# Antibody replacements against a DUF6624 domain

The target is a DUF6624 domain-containing protein from Streptomycetaceae.

Target sequence: MADHVDEGLRTELLARMDRDQQAREALGPAATDEEWARVNAVDADNTPWIMTVIAARGWPGRSLVGDDGATAAWLLVQHAPLEAQLTALPLLASAVAVGDAAFRDFAWLLDRIRMRQQLPQVFGSQFTRDRPSDPWQVYPMEKPEAAVDALRAAIGVDRVDTTRGILNPGT

Starting antibody Fv, with heavy (H:) and light (L:) chains each numbered sequentially: VH: EVQLVESGGGLVQPGGSLRLSCAASGFTVINVWVHWVRQAPGKGLEWVASINPGEGATYYADSVKGRFTISADTSKNTAYLQMNSLRAEDTAVYYCARDVFVGFTYFILYWGQGTLVTVSS VL: DIQMTQSPSSLSASVGDRVTITCRASQSIGFYLAWYQQKPGKAPKLLIYSASKLLSGVPSRFSGSRSGTDFTLTISSLQPEDFATYYCQQDNNNSYTFGQGTKVEIK

Folding the sequences together gives this model.
Amino acid sequence: MADHVDEGLRTELLARMDRDQQAREALGPAATDEEWARVNAVDADNTPWIMTVIAARGWPGRSLVGDDGATAAWLLVQHAPLEAQLTALPLLASAVAVGDAAFRDFAWLLDRIRMRQQLPQVFGSQFTRDRPSDPWQVYPMEKPEAAVDALRAAIGVDRVDTTRGILNPGT
Amino acid sequence: EVQLVESGGGLVQPGGSLRLSCAASGFTVINVWVHWVRQAPGKGLEWVASINPGEGATYYADSVKGRFTISADTSKNTAYLQMNSLRAEDTAVYYCARDVFVGFTYFILYWGQGTLVTVSS
Amino acid sequence: DIQMTQSPSSLSASVGDRVTITCRASQSIGFYLAWYQQKPGKAPKLLIYSASKLLSGVPSRFSGSRSGTDFTLTISSLQPEDFATYYCQQDNNNSYTFGQGTKVEIK
Repeated sequence: MADHVDEGLRTELLARMDRDQQAREALGPAATDEEWARVNAVDADNTPWIMTVIAARGWPGRSLVGDDGATAAWLLVQHAPLEAQLTALPLLASAVAVGDAAFRDFAWLLDRIRMRQQLPQVFGSQFTRDRPSDPWQVYPMEKPEAAVDALRAAIGVDRVDTTRGILNPGT
Repeated sequence: EVQLVESGGGLVQPGGSLRLSCAASGFTVINVWVHWVRQAPGKGLEWVASINPGEGATYYADSVKGRFTISADTSKNTAYLQMNSLRAEDTAVYYCARDVFVGFTYFILYWGQGTLVTVSS
Repeated sequence: DIQMTQSPSSLSASVGDRVTITCRASQSIGFYLAWYQQKPGKAPKLLIYSASKLLSGVPSRFSGSRSGTDFTLTISSLQPEDFATYYCQQDNNNSYTFGQGTKVEIK
């Protein structure tokens, strides 16, 4: 029953997550057009693949791909174009409702979608900066930070200020 | 302020049982990962078990599977480690710890002070 | 379980020395590696997360890097308060693994 993990799919998800993260780690404050093109090429390869998986299998949750595979699936969608994110969001929500995906992943995807729609975020998960040398700042939130911290506590995520401090060491 | 306070350590005979408690304050345990990590005298750190009560998830190191049970009582904001069939090699300081999620990964940021478990006849 | 092989197990160094500690994962763990410092009788203290990111409040003489499954903690100029035991730790799947530790002692 619990052993229906698709190990082939899980392995591919983890490999694609590693490629995604390697490309992004190479980006520095003065990232070149070539470095950005590499990130874009990785995303362009990953997005149709994950969306094909979702169309065929539904949201790849813990029961299908394990905890780490489910995190990888979420990350690929987190970095996908807005249309793909909008398609995936209700499927992720349904997986969360039955315990097959993390509520944090839903919260992050929702906030990413709202930021891309130029709307204030709900959970304070998205941080931005104007220049690569600037400190990371939380993207505008719909509610005051104290109210957002209460929502974050309810889903097991630390206060916004804790995340801000971790993202901006020494500042 | 996030705090974790372990209790329940002590001396126990081989084959015995002991229950450790981790009282949390400054956060609620229901939606976070709480870990038990142990350290035998003069030795390194060894992860033992993890729980996220809200996700209904538990994980165990191979060395303790079948003997130890991690649990939580969200009404008391406390995690527990039930240790059964104890062996001499389970002698260690047991830390309760909690991770944070940043940069698409979890890492342990908050640690308790530890509680000593000694398994000896 | 993923094995984390840490080296050296101990080293002796003088104040001002450059110290390098390595950790090798038995399989790919991406960037999901942290470095901890532990002094006798104290709980571990986080220094580096995501392989290379310095925790707020940790001195800039500490740095981390990754090459494939090999991870390195570097102390550029050892200070008296840096004599301690250092551990790497991964959590890239359903289990969590620490390296065996590296004790940094005064020469």

Every structure and binding effect described here is predicted by computation, not measured.

## Variant 1

What does L:Gly30Pro, in CDR-L1, do to the starting design?

It is predicted to be tolerated, with no gain, so the starting design remains the incumbent, the best so far. Proline restricts a backbone that glycine leaves flexible, but neither antibody can be placed reliably on the target, leaving no contacts to compare.

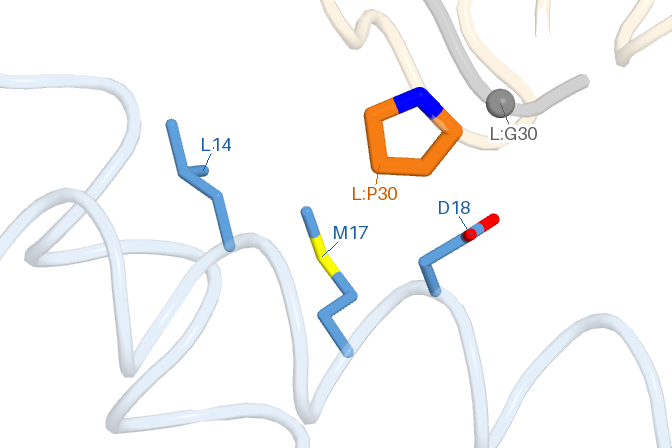
L:Gly30Pro, with the old side chain in gray, the new one in orange and target Leu14, Met17 and Asp18 in blue. In every panel, a dashed line is a polar contact in that particular model; the text counts only contacts that most of the models share.

## Variant 2

How does H:Phe101Gly, in CDR-H3, compare with the incumbent?

The variant ranks lower and is dropped. Losing the ring may remove useful nonpolar surface and loosen the loop, although the binding geometry is too uncertain to confirm either.

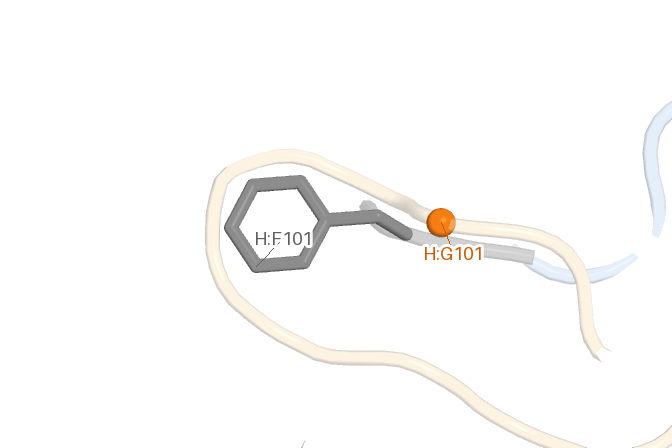
H:Phe101Gly, with the old binder laid onto the new pose and no target residue near enough to draw.

## Variant 3

What follows from L:Phe31Leu + L:Asn92Tyr, in CDR-L1 and CDR-L3?

The predicted effect is negative, and neither replacement is kept. One loop loses an aromatic ring while the other gains one. With both changed at once and no dependable model of the complex, the cost cannot be assigned to either.

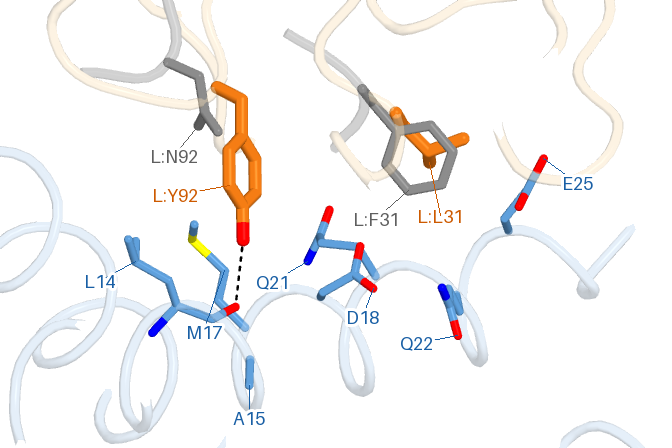
L:Phe31Leu + L:Asn92Tyr, with target residues including Leu14, Met17, Asp18 and Gln21.

## Variant 4

How does the antibody fare with H:Val100Tyr in CDR-H3?

It underperforms in silico, so valine stays. Tyrosine needs much more room than a compact, branched valine, but crowding is only a guess while the antibody's placement is unresolved.

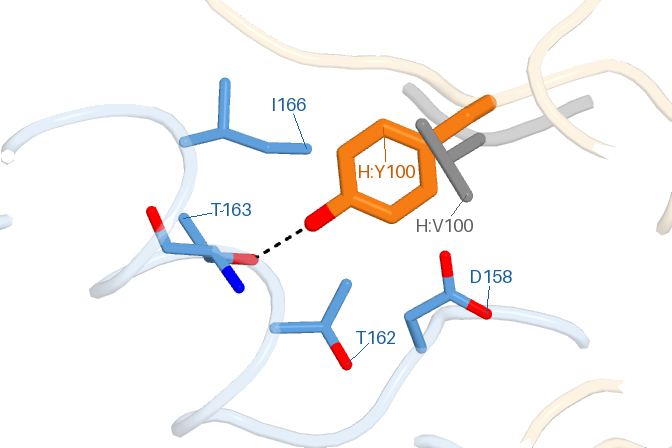
H:Val100Tyr, with target Asp158, Thr162, Thr163 and Ile166.

## Variant 5

What is the effect of H:Phe101Ile + L:Ser28Asp, in CDR-H3 and CDR-L1?

The pair is computed to be unfavorable and is discarded. As in variant 2, H:101 loses its ring, which hints that an aromatic residue suits it. The added negative charge at L:28 could also be responsible, and there are no trustworthy contacts to settle the matter.

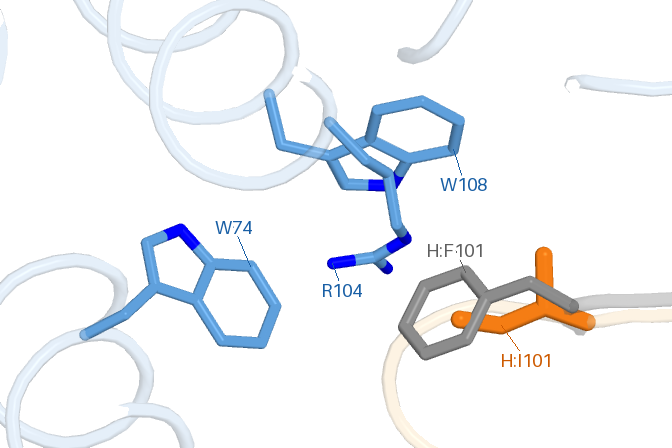
H:Phe101Ile, with target Trp74, Arg104 and Trp108.

## Variant 6

Where does L:Leu54Tyr, in CDR-L2, leave the design?

It is predicted to be damaging, and the incumbent stands. An aliphatic side chain becomes a larger, more polar aromatic one, but the complex is still too poorly defined to show why that hurts.

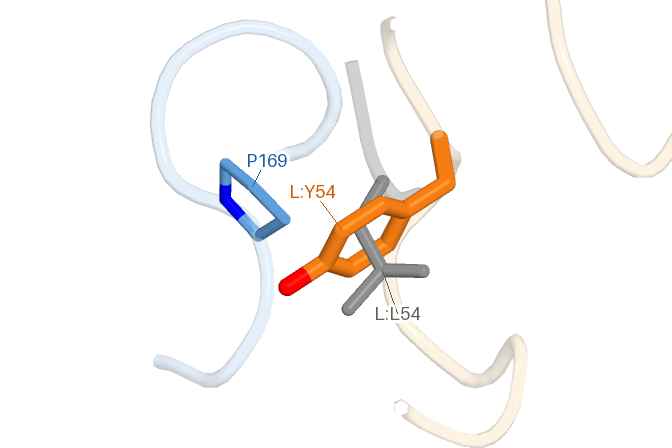
L:Leu54Tyr, with target Pro169.

## Variant 7

What happens with L:Gly30Tyr in CDR-L1?

The replacement is predicted to be advantageous, and this variant becomes the incumbent. The antibody now has a credible position on the target, with L:Tyr30 lying against the helical target residues Leu14 and Asp18. A broad ring can cover leucine's nonpolar surface and reach the neighboring helical turn. Glycine has no side chain to do this and proline is probably too short, which may explain why tyrosine helps.

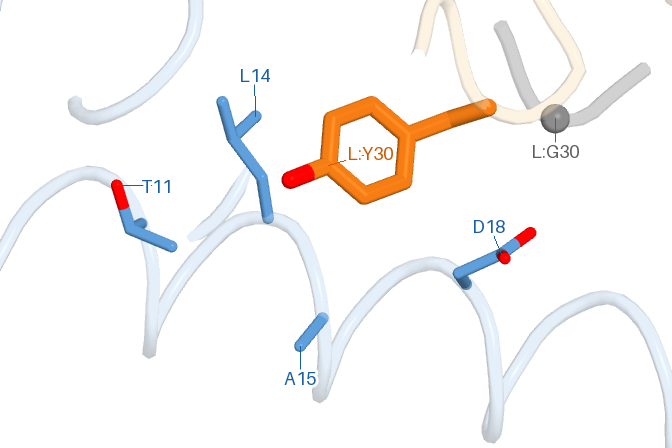
L:Gly30Tyr, with target Thr11, Leu14, Ala15 and Asp18.

## Variant 8

How does L:Ser52Tyr, in CDR-L2, measure up?

It ranks about level with the incumbent and is not adopted. Serine only grazes target Glu25, whereas tyrosine rests against it. Covering a charged side chain presumably offers less than covering a leucine, so more contact need not mean a better design.

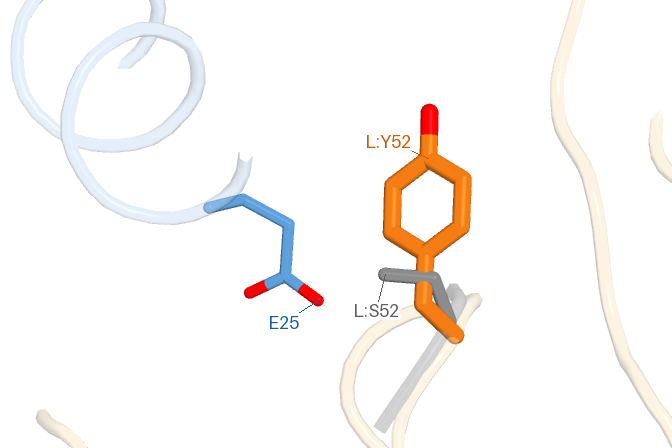
L:Ser52Tyr, with target Glu25.

## Variant 9

What comes of H:Phe101Tyr in CDR-H3?

This variant outperforms the incumbent in silico and takes its place. Phenylalanine meets target Trp74 and Arg104, while tyrosine keeps only the Arg104 contact. Elsewhere, L:Arg66 gains a salt bridge to target Glu25, H:Val32 draws back from target Gly156, and L:Tyr49 leaves target Ile166. A hydroxyl-bearing ring may suit the charged surroundings better, but these mixed changes do not clearly explain the gain.

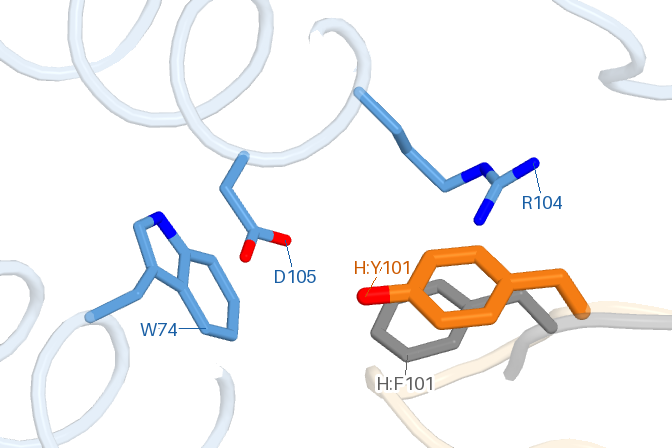
H:Phe101Tyr, with target Trp74, Arg104 and Asp105.

## Variant 10

What does L:Tyr30Ile do in CDR-L1?

Its predicted effect is negative, so tyrosine is retained. Isoleucine still touches target Asp18 but loses Leu14. Together with the glycine and proline results, this suggests that the position needs enough reach to span both residues, and that hydrophobicity alone is insufficient.

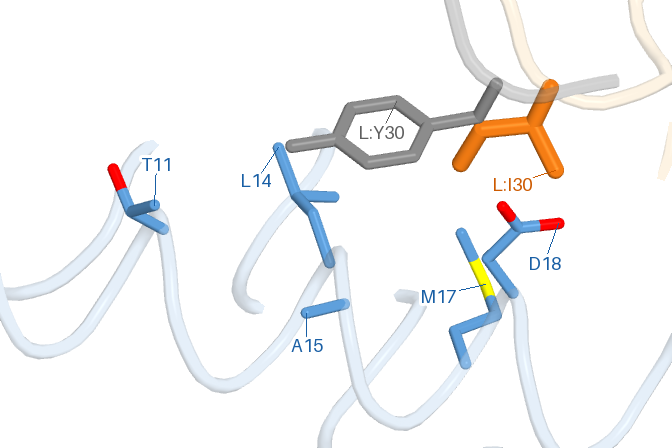
L:Tyr30Ile, with target residues including Leu14, Met17 and Asp18.

## Variant 11

How does H:Val32Tyr + L:Asn94Lys, in CDR-H1 and CDR-L3, perform?

The pair is computed to be favorable, and both replacements enter the incumbent. Where valine merely brushes target Gly156, H:Tyr32 lies along Gly156 and Val157 and hydrogen-bonds to the Val157 backbone. Glycine leaves a loop's main chain accessible, which suits a flat ring with a polar tip.

L:Lys94 makes fuller contact with target Asp67 than asparagine does, bringing a complementary charge, though no salt bridge is modelled. H:Asn31 also gains contact with target Ala154, and L:Leu55 with target Ile166. Either replacement, or both, could account for the improvement.

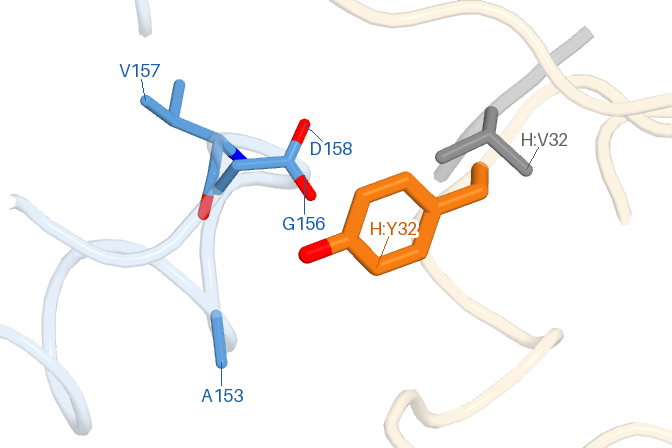
H:Val32Tyr, with target Ala153, Gly156, Val157 and Asp158.

## Variant 12

What is the result of L:Asn92Phe in CDR-L3?

It is predicted to be tolerated but brings no advance, so the incumbent is unchanged. Asparagine skims target Asp68, while phenylalanine sits against both Asp68 and Leu14. The cost of covering a carboxylate with a nonpolar ring may offset the new leucine contact.

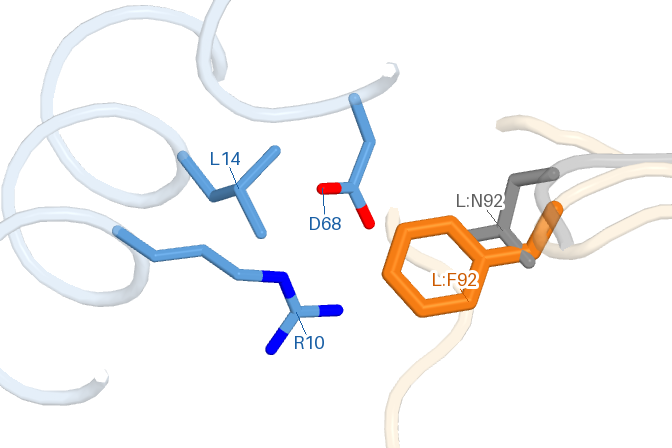
L:Asn92Phe, with target Arg10, Leu14 and Asp68.

## Variant 13

How does H:Phe104Gly + L:Leu55Met + L:Asn92Phe, across CDR-H3, CDR-L2 and CDR-L3, fare?

The combination ranks higher, and all three replacements are carried forward. H:Phe104 contacts target Gln21, Trp74 and Leu75, whereas glycine only lightly meets Thr71, Trp74 and Asp105. L:Met55 preserves leucine's contact with target Ile166, and L:Phe92 again covers target Leu14 and Asp68.

Elsewhere, H:Glu55 gains salt bridges to target Arg62 and Arg104, and H:Tyr101 hydrogen-bonds to target Asp105. The H:Asn31 contact with target Ala154, the L:Ser56 contact with target Ile166 and the L:Arg66 bridge to target Glu25 disappear.

Removing a bulky ring may let CDR-H3 settle so that the new polar pairs can form. That remains an inference, because only L:Asn92Phe is tested alone, and it is neutral in that setting.

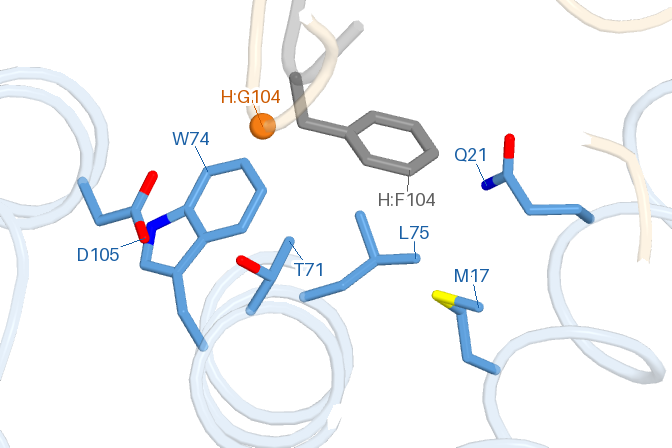
H:Phe104Gly, with target residues including Gln21, Thr71, Trp74, Leu75 and Asp105.

## Variant 14

What does H:Asn31Arg + H:Tyr32Phe + L:Leu54Phe, in CDR-H1 and CDR-L2, change?

The predicted effect is neutral, and the incumbent stays. Asparagine at H:31 hydrogen-bonds to the backbone of target Ala153, while arginine bonds to that of Ala154 and touches Gly156. H:Phe32 keeps the Gly156 contact but, lacking a hydroxyl, loses the bond to target Val157. L:Phe54 engages target Pro169 more fully than leucine, and L:Arg66 regains its bridge to target Glu25. Gains and losses may cancel, though their separate effects are unknown.

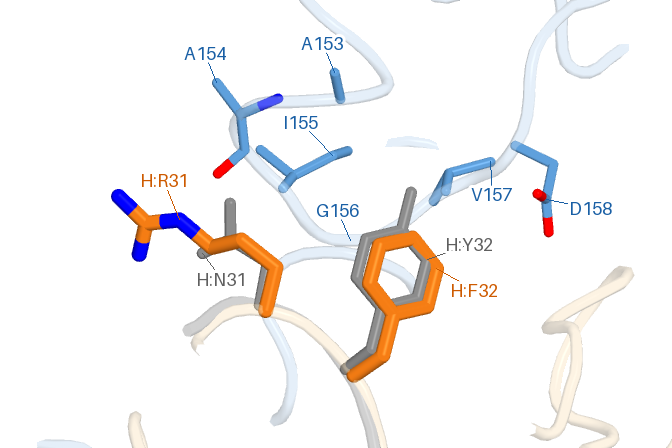
H:Asn31Arg + H:Tyr32Phe, with target residues including Ala153, Ala154, Gly156 and Val157.

## Variant 15

What happens when H:Tyr101Phe is made in CDR-H3?

The variant ranks far lower and is rejected. Both rings lie against target Arg104 and Trp108, but phenylalanine cannot hydrogen-bond to Asp105. H:Glu55 also loses its bridge to target Arg104, and H:Val100 loses target Asp158 and Ile166, while H:Asn31 regains target Ala154.

Since the only chemical difference is a hydroxyl, that group probably helps hold the loop in position. The result agrees with variant 9, although tyrosine is favored there without this bond, so the bond may not be the whole explanation.

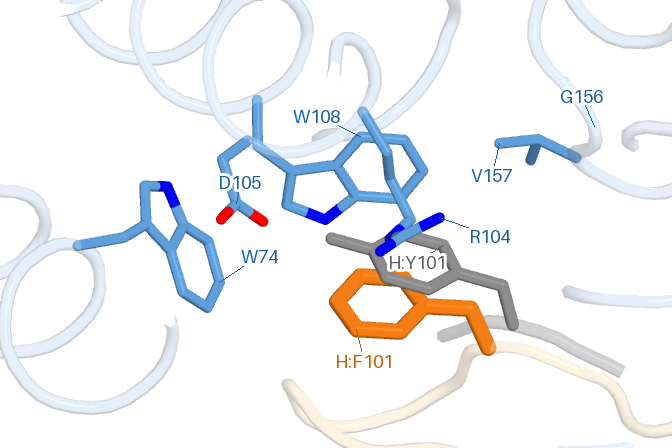
H:Tyr101Phe, with target residues including Trp74, Arg104, Asp105 and Trp108.

## Variant 16

How does H:Gly103Leu + H:Tyr106Asp, both in CDR-H3, compare?

The pair underperforms in silico and is not kept. Glycine at H:103 sits lightly by target Trp74 and Trp108, whereas leucine contacts Leu167 instead. H:Tyr106 both leans on and hydrogen-bonds to target Arg104. Aspartate substitutes a salt bridge, and H:Glu55 loses its own bridge to that arginine. Leucine may distort the loop or the acids may compete, but this variant alone cannot distinguish the two.

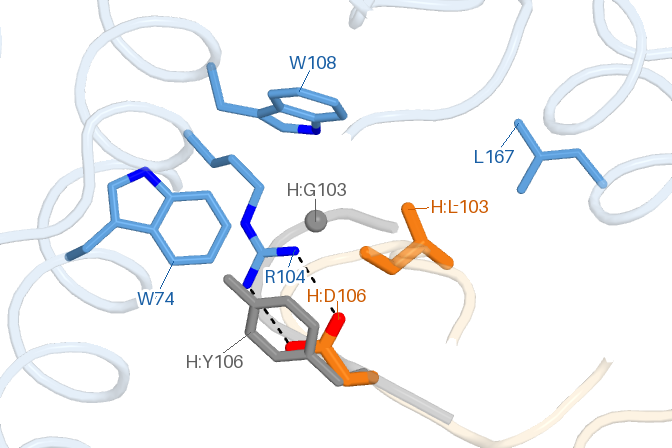
H:Gly103Leu + H:Tyr106Asp, with target Trp74, Arg104, Trp108 and Leu167.

## Variant 17

What does H:Tyr106Asp do by itself?

It is predicted to be tolerated, without displacing the incumbent. Aspartate again trades tyrosine's ring contact and hydrogen bond for a salt bridge to target Arg104. H:Glu55 again loses that partner, and H:Phe107 leaves target Ile166. The new bridge therefore seems to replace existing interactions without adding to them. This points to H:Gly103Leu, alone or in combination with the aspartate, as the liability in variant 16.

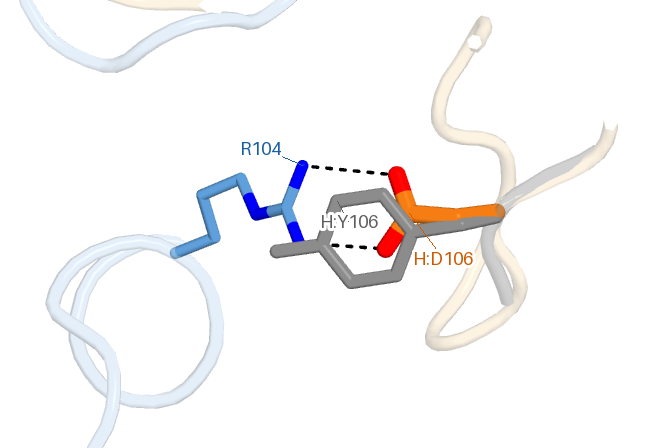
H:Tyr106Asp, with target Arg104.

## The resulting design

The best design is variant 13, which ranks far higher than the start and has a confidently predicted interface. It carries H:Val32Tyr + H:Phe101Tyr + H:Phe104Gly + L:Gly30Tyr + L:Leu55Met + L:Asn92Phe + L:Asn94Lys.

Its sequence: VH: EVQLVESGGGLVQPGGSLRLSCAASGFTVINYWVHWVRQAPGKGLEWVASINPGEGATYYADSVKGRFTISADTSKNTAYLQMNSLRAEDTAVYYCARDVYVGGTYFILYWGQGTLVTVSS VL: DIQMTQSPSSLSASVGDRVTITCRASQSIYFYLAWYQQKPGKAPKLLIYSASKLMSGVPSRFSGSRSGTDFTLTISSLQPEDFATYYCQQDFNKSYTFGQGTKVEIK

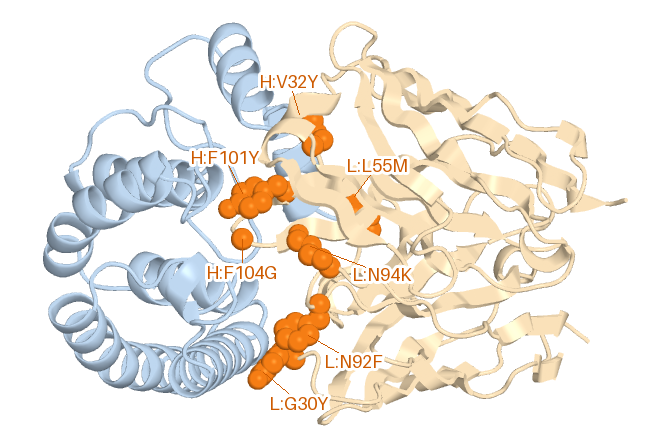
The whole final complex, with the target in pale blue, the binder in pale orange and side chains that differ from the start as orange spheres.

## What this target wants from a binder

The predictions most clearly favor tyrosine at two positions. At H:101, the ring meets target Arg104 and Trp108 while the hydroxyl bonds to Asp105. At L:30, the ring spans target Leu14 and Asp18. Aromatic residues at L:31, L:32 and L:92 extend the light chain's coverage over target Leu14, Met17, Gln21 and Asp68.

Target Ile166 is a nonpolar hub in the model, surrounded by H:Val100, H:Val102, H:Phe107, L:Tyr49 and L:Met55. Accessible target backbone takes polar partners: H:Asn31 at Ala153, H:Tyr32 at Val157 and L:Ser56 at Gly165. Charges are matched by H:Glu55 with target Arg62 and Arg104, H:Arg98 with target Asp158, and L:Arg66 with target Asp18. H:Tyr106 also engages target Arg104. Many of these roles rest on modelled contacts or grouped replacements, so they are less certain than the two tyrosine preferences.

The predictions also lean toward glycine at H:103 and H:104, though neither is tested alone. They argue against removing the hydroxyl or ring at H:101 and against shortening L:30. Tyrosine at H:100 or L:54 is disfavored too, at least in the starting design. An extra ring against target Glu25 or another acid aimed at target Arg104 brings no predicted gain, so a new contact is best judged together with what it displaces.